Researcher: Which surface of the target does this binder cover?

Modeller: A patch of helices and loops near the N-terminus of an ankyrin repeat domain-containing protein from Actinomycetes, where acidic side chains lie beside hydrophobic ones. The 80-residue minibinder meets it with helices 2 and 3. Every structure and binding outcome here is predicted rather than measured.

Researcher: The target sequence is: MTNTDIDRETLRELADEGNEVALERLADMADAAGDLGELSELLDEGCMHAGFLLTRRAVANGDLRELQQISDAGYDEAGSELNRLLEAPAGGHEGPGSDRLP

The starting binder, our first parent sequence, is: MSEEERRREEEARRFREFLLEFIERLRRRGGARLSPTARELLEWLVERFEQKYLEAEEGERARIAAKGLRLARRILERAQ

A model of the two together, with the target as the first chain:
């Protein structure tokens, strides 16, 4: 029996009682499973660690829309990352006038 | 502090002690070395449920205590 991993049901009950560590553990489990939907739900519940995990994935994928959605859910670092990527020269170099010239 | 408030605080403190003794008894029985996560969760659980017990209406205290004991057991089962 692996006793270093608390089962999901128990973690969920602890999280429902307000335990932030349980929320973080649930987020780690969701990330390991690639369950982005669960990560988004955890972020909506206030788990900033879920926001970090989602943001890291979105940055790695260059997914600007996902970064906006993560920021809208309350994780401000995603908005910072989005702004950083939008300020990268590629957009101004590759598409002059399409974004800035109505 | 009122006499009622002092009584409620003493009752919550007794519940905390009971919960700590329960946790220690289960830990010794299982022989488990607790992961840092399990230890942190148990410490949080004790403080959280002491507060819940203090604030609870008399009719809800048994339910709160039972839930605290059940969650503590589940954390410790994974440590064993």
């Amino acid at each position: 029996m692996t006793n270093t991993d608390i089962d999901r049901e128990t973690l969920r009950e602890l999280a429902d009682e307000g335990n932030e560590v349980a929320l973080e553990r649930l987020a780690d489990m969701a990330d390991a499973a690639g369950d982005l939907g669960e990560l988004s739900e955890l972020l909506d519940e206030g788990c900033m660690h879920a926001g970090f995990l989602l943001t890291r994935r979105a940055v790695a994928n260059g997914d600007l829309r996902e970064l906006q959605q993560i920021s809208d859910a309350g994780y401000d670092e995603a908005g910072s990352e989005l702004n950083r990527l939008l300020e990268a020269p590629a957009g101004g170099h590759e598409g002059p006038g399409s974004d800035r010239l109505p | 502090m009122s006499e009622e408030e002092r009584r409620r605080e003493e009752e919550a403190r007794r519940f905390r002690e009971f919960l700590l003794e329960f946790i220690e008894r289960l830990r010794r029985r299982g022989g488990a070395r607790l992961s840092p996560t399990a230890r942190e969760l148990l410490e949080w659980l004790v403080e959280r449920f002491e507060q819940k017990y203090l604030e609870a209406e008399e009719g809800e205290r048994a339910r709160i205590a039972a839930k605290g004991l059940r969650l503590a057991r589940r954390i410790l089962e994974r440590a064993q």

What does mutating binder Arg78 to Ser do?

Modeller: Arg78, on helix 3, touches target Ile6, salt-bridges Asp7 and shares a backbone hydrogen bond with Asn3. The mutation is a predicted gain and enters the parent sequence. Serine keeps only the Ile6 contact, so the contacts alone don't explain the improvement.

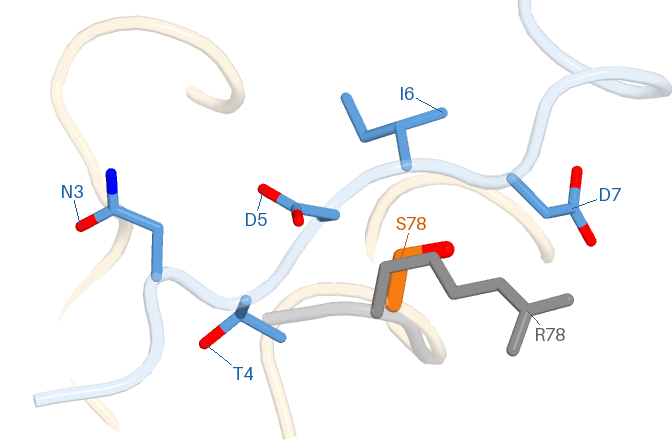
Arg78 to Ser near target Asn3, Ile6 and Asp7, with the old side chain gray, the new one orange and target residues blue. These views use one predicted model apiece and draw its polar contacts as dashes; the discussion ignores those that don't recur across predictions.

Researcher: What about Phe49 to Leu, Arg70 to Tyr and Arg74 to Glu?

Modeller: Phe49, on helix 2, rests against target Glu17. On helix 3, Arg70 pairs with target Glu13, while Arg74 engages Asp7, Glu9, Thr10 and Glu13. Predicted affinity is far lower, so the parent sequence stays. No reliable binding arrangement emerges. Losing the aromatic ring or putting glutamate among acids could be responsible.

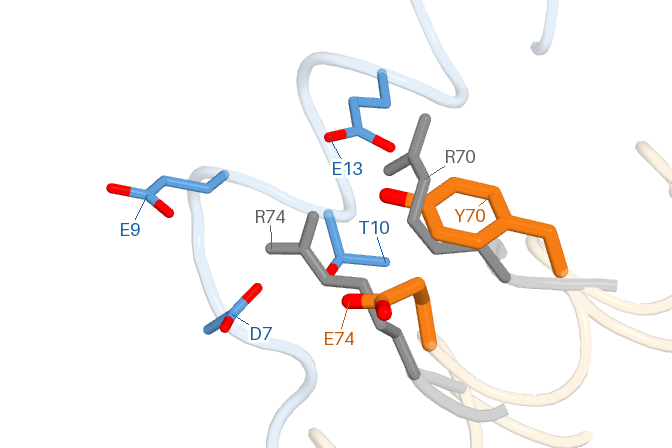
Arg74 to Glu and Arg70 to Tyr beside target Asp7, Glu9, Thr10 and Glu13.

Researcher: And Thr37 to Leu, Trp44 to Phe and Ala79 to Asp?

Modeller: On helix 2, Thr37 hydrogen-bonds to target Arg25, and Trp44 covers target Glu17, Gly18 and Asn19. Ala79, on helix 3, has no stable partner. The combination is predicted to be neutral and is dropped. Leu37 touches target Ile6 and Arg25, and Phe44 adds target Leu14, but binder Leu41 leaves target Val21. These shifts may cancel.

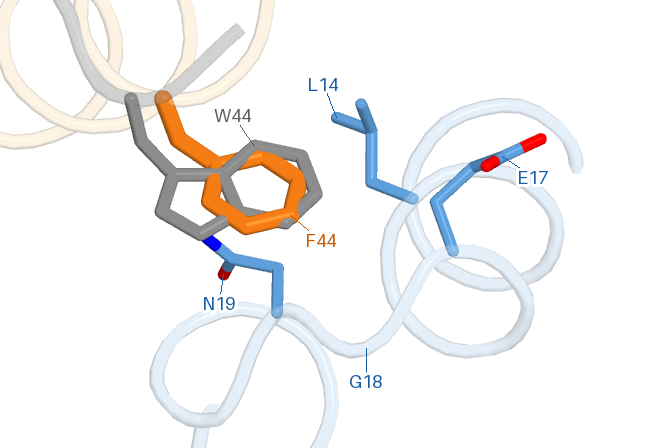
Trp44 to Phe with target Leu14, Glu17, Gly18 and Asn19.

Researcher: How do Leu41 to Thr and Trp44 to Asn fare?

Modeller: Leu41, on helix 2, contacts target Ile6, Leu14 and Val21, while Trp44 lies over target Glu17 through Asn19. This is a poorer predicted binder and is set aside. Both new residues hydrogen-bond with target Asn19, but Thr41 misses target Leu14 and Val21, suggesting that polar contacts don't repay the lost hydrophobic packing.

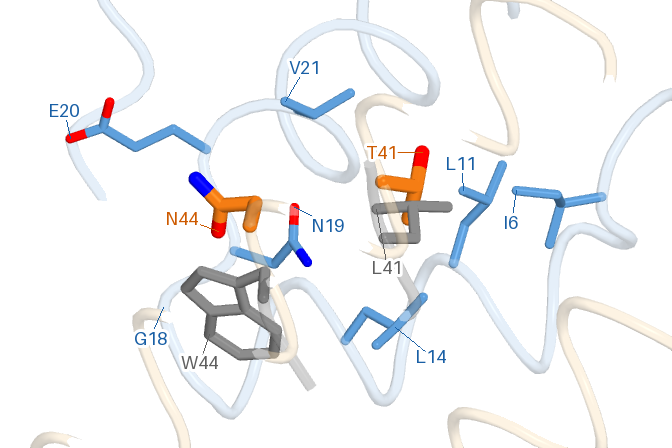
Leu41 to Thr and Trp44 to Asn near target Ile6, Leu14, Asn19 and Val21.

Researcher: What happens with Phe49 to His alone?

Modeller: Phe49 leans on target Glu17. The mutation is predicted to be strongly deleterious and is rejected. The binder has no dependable placement, perhaps because a smaller, polar ring cannot support the same packing.

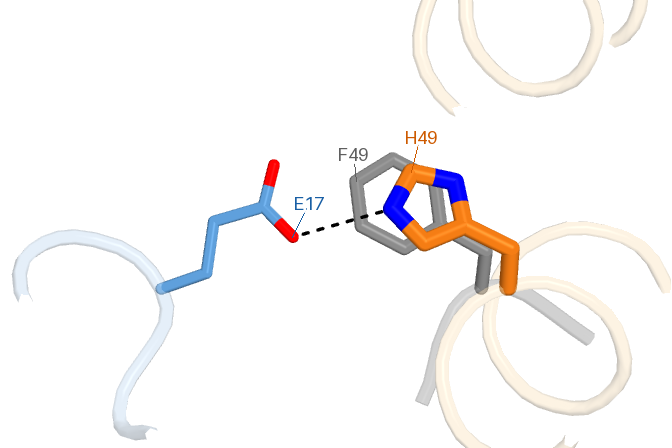
Phe49 to His beside target Glu17.

Researcher: And the trial of Trp44 to Thr with Leu45 to Ile?

Modeller: Trp44 covers target Glu17 through Asn19, and its neighbour Leu45 just grazes target Leu14. A large predicted loss leaves the parent sequence unchanged. The complex becomes uncertain; two adjacent beta-branched residues might unsettle helix 2.

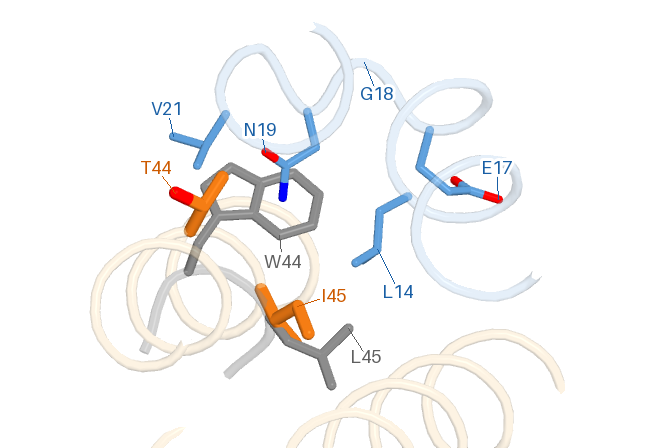
Trp44 to Thr and Leu45 to Ile near target Leu14, Glu17 and Asn19.

Researcher: What of Ser78 to Lys and Ala79 to Leu?

Modeller: Ser78 touches target Ile6, and Ala79 has no lasting contact. This is a much poorer predicted binder, so neither is kept. Both new side chains reach target Ile6, and lysine also meets Asp7, which leaves the loss unexplained.

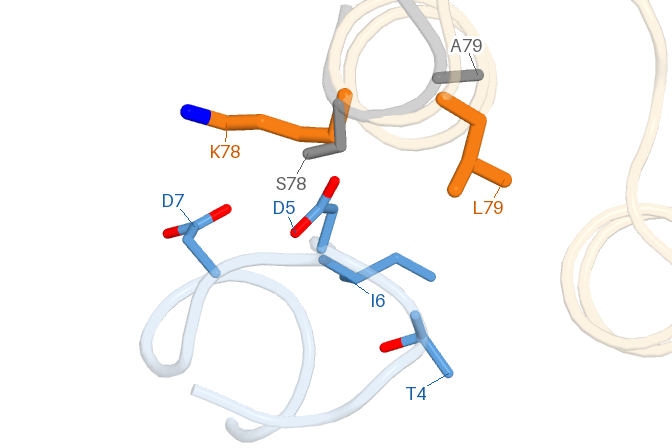
Ser78 to Lys and Ala79 to Leu beside target Ile6 and Asp7.

Researcher: What about Thr37 to Leu, Arg74 to Ala and Ala79 to Ser?

Modeller: Thr37 bonds to target Arg25, Arg74 engages target Thr10 and three nearby acids, and Ala79 lacks a steady partner. Predicted affinity is higher, and all three join the parent sequence. Leu37 lies against target Ile6 and Arg25, Ala74 keeps target Thr10, and Ser79 brushes target Asn3 and Ile6. Added hydrophobic packing may help, although Leu37 also appears in the neutral trial and no mutation is isolated.

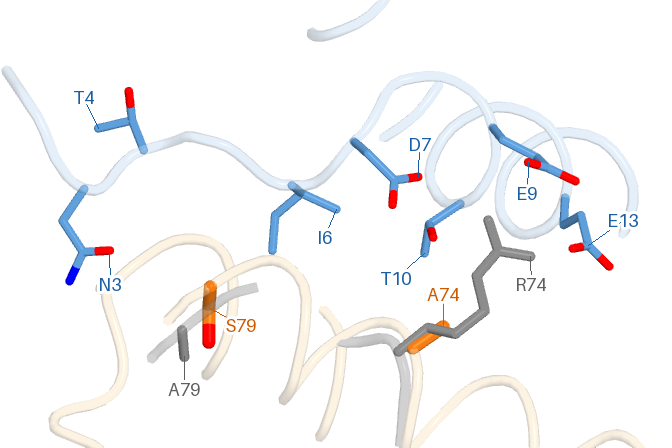
Arg74 to Ala and Ala79 to Ser near target Ile6, Asp7, Thr10 and Glu13.

Researcher: How about Leu41 to Ala, Arg48 to Tyr and Ala74 to Gly?

Modeller: Leu41 contacts target Ile6 and Leu14, Arg48 on helix 2 hydrogen-bonds to target Glu17's backbone, and Ala74 touches target Thr10. The predicted loss is large, and the set is discarded. No convincing complex remains. Lost leucine packing, a missing hydrogen bond or glycine's flexibility could each contribute.

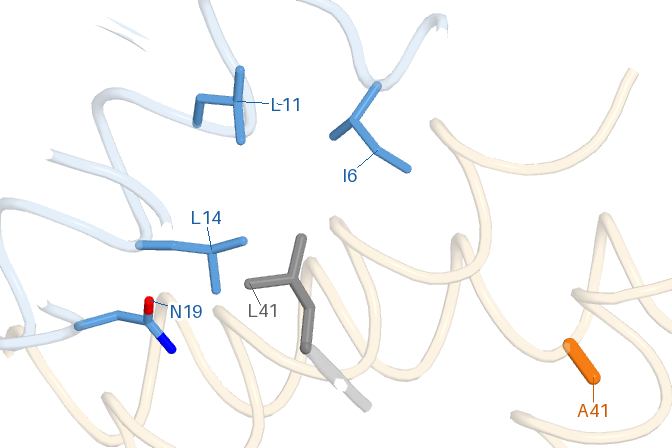
Leu41 to Ala, overlaid on the parent's pose, with target Ile6, Leu11, Leu14 and Asn19.

Researcher: And Arg33 to Glu, Trp44 to Tyr and Phe49 to Asn?

Modeller: Arg33, in a loop, makes no consistent contact. Both aromatics touch target Glu17, with tryptophan extending to Gly18 and Asn19. Predicted affinity is much lower, so the parent sequence stands. The binder cannot be placed reliably. Replacing Phe49 is a plausible cause, given the histidine trial.

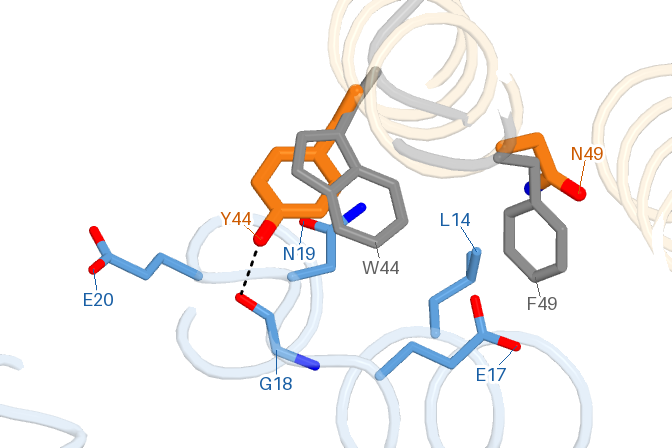
Trp44 to Tyr and Phe49 to Asn near target Glu17, Gly18 and Asn19.

Researcher: What do Arg33 to Pro and Trp44 to Ser do?

Modeller: Again, Arg33 has no steady partner and Trp44 covers target Glu17 through Asn19. The pair is predicted to be beneficial and is carried forward. Ser44 hydrogen-bonds to target Asn19 and touches Val21. Binder Leu41 gains target Leu11, Ala22 and a backbone hydrogen bond with Asn19, while binder Ala74 leaves target Thr10. Serine may let helix 2 settle closer, and proline may stiffen the loop.

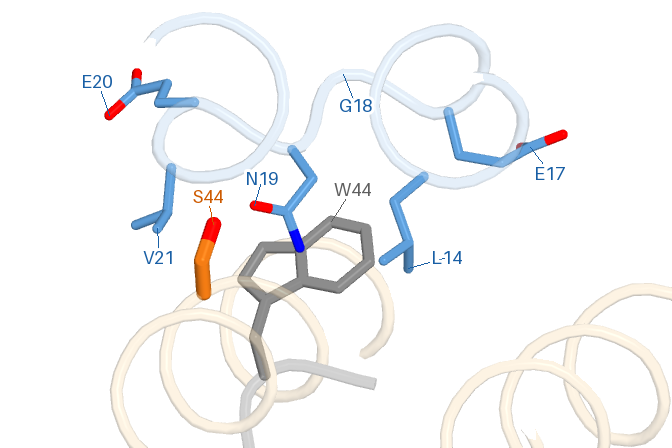
Trp44 to Ser with target Glu17, Asn19 and Val21.

Researcher: What about Leu71 to Asn, Ile75 to Trp and Ser79 to Ile?

Modeller: On helix 3, Leu71 touches target Glu13 and Leu14, Ile75 shares that leucine, and Ser79 skims target Ile6. The result is a far poorer predicted binder and isn't retained. Its placement is unresolved, possibly because polarity and extra bulk spoil the fit around target Leu14.

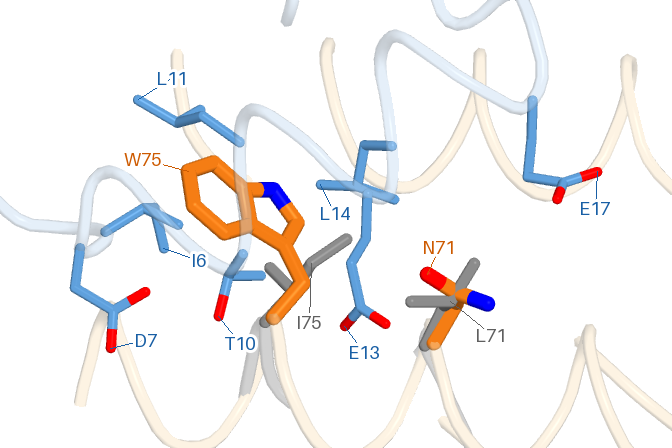
Leu71 to Asn and Ile75 to Trp, overlaid on the parent's pose, near target Glu13 and Leu14.

Researcher: And Glu40 to Leu?

Modeller: Glu40, on helix 2, sits against target Val21. Predicted affinity is essentially unchanged, so the parent sequence stays. Leucine keeps that contact, and binder Ser44 adds a hydrogen bond to target Glu20's backbone. A larger hydrophobic surface here seems to offer little.

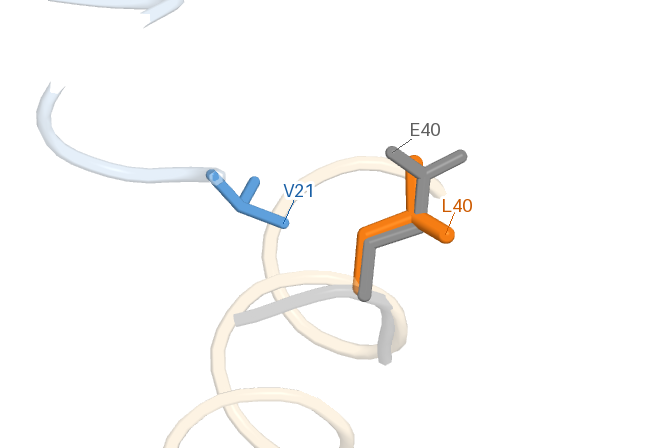
Glu40 to Leu beside target Val21.

Researcher: How do Glu40 to Ala, Leu69 to Glu and Arg70 to Asn fare?

Modeller: Glu40 meets target Val21, Leu69 on helix 3 has no regular contact, and Arg70 salt-bridges target Glu13. Together they bring a predicted gain and update the parent sequence. Ala40 keeps target Val21, Glu69 and Asn70 have no stable partners, and binder Leu71 loses target Glu13. These contacts don't reveal why the combination helps.

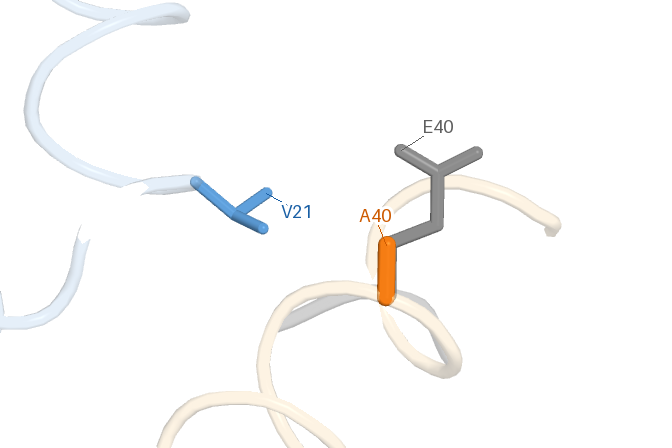
Glu40 to Ala beside target Val21.

Researcher: What of Ser44 to Trp with Phe49 to Tyr?

Modeller: Ser44 bonds to target Asn19 and Glu20's backbone and touches Val21; Phe49 rests on target Glu17. The pair is predicted to be strongly deleterious and is dropped. Trp44 contacts target Glu17 and Asn19, and Tyr49 hydrogen-bonds to that glutamate. However, binder Ala40 loses target Val21, and binder Leu41 loses target Leu11 and Asn19. Added bulk may push helix 2 outward.

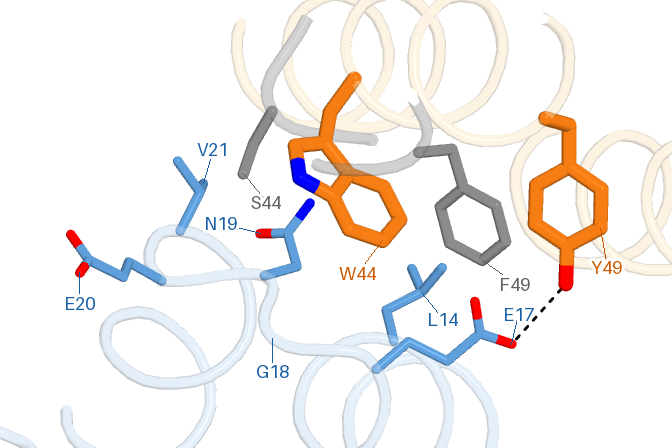
Ser44 to Trp and Phe49 to Tyr near target Glu17, Asn19, Glu20 and Val21.

Researcher: And Ser79 to Val?

Modeller: Ser79 only brushes target Ile6. The mutation is predicted to be neutral and isn't adopted. Valine contacts Ile6 more fully, perhaps offset by binder Leu41 losing target Leu14 and binder Arg48 losing its bond to target Gly18.

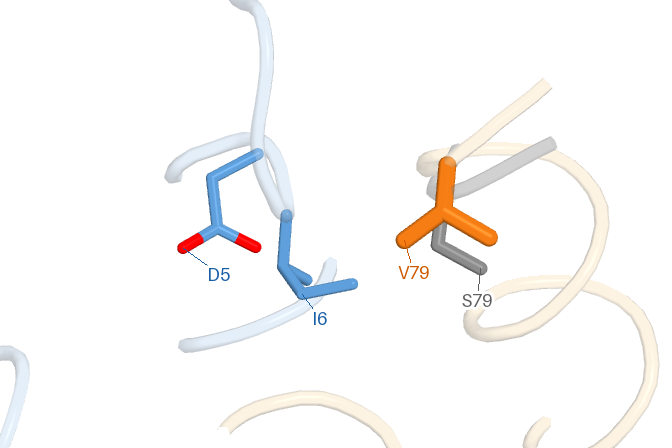
Ser79 to Val near target Asp5 and Ile6.

Researcher: Which design comes out best overall?

Modeller: The one that takes on Ala40, Glu69 and Asn70, while carrying Pro33, Leu37, Ser44, Ala74, Ser78 and Ser79. It is a far better predicted binder than the start, with a confidently modelled interface: MSEEERRREEEARRFREFLLEFIERLRRRGGAPLSPLARALLESLVERFEQKYLEAEEGERARIAAKGENLARAILESSQ

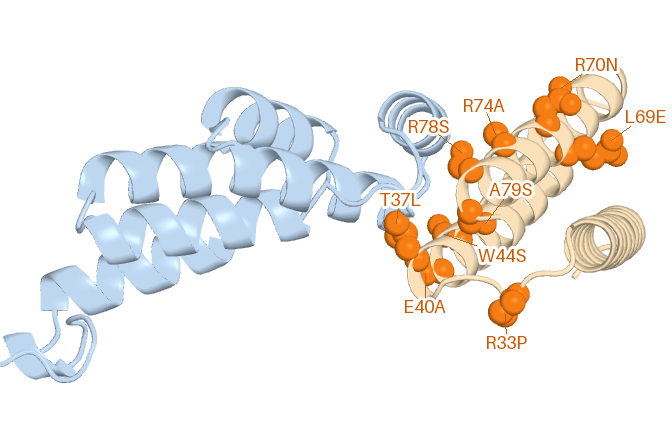
The final complex, with the target pale blue, the binder pale orange and side chains differing from the start as orange spheres.

Researcher: So what does this target want from a binder?

Modeller: The predictions favor a hydrophobic centre: binder Leu41 against target Ile6, Leu11, Leu14, Val21 and Ala22, binder Leu71 and Ile75 on target Leu14, and binder Leu37 by target Ile6 and Arg25. They favor a small hydrogen-bonding serine at binder position 44 beside target Asn19, and binder Phe49, Lys52 and Lys67 around target Glu17. Salt bridges from binder positions 70, 74 and 78 appear dispensable.

The clearest thing to avoid is replacing Phe49, though only histidine is tested alone. Combined mutations also argue, less certainly, against shrinking Leu41, making position 71 polar or enlarging position 75.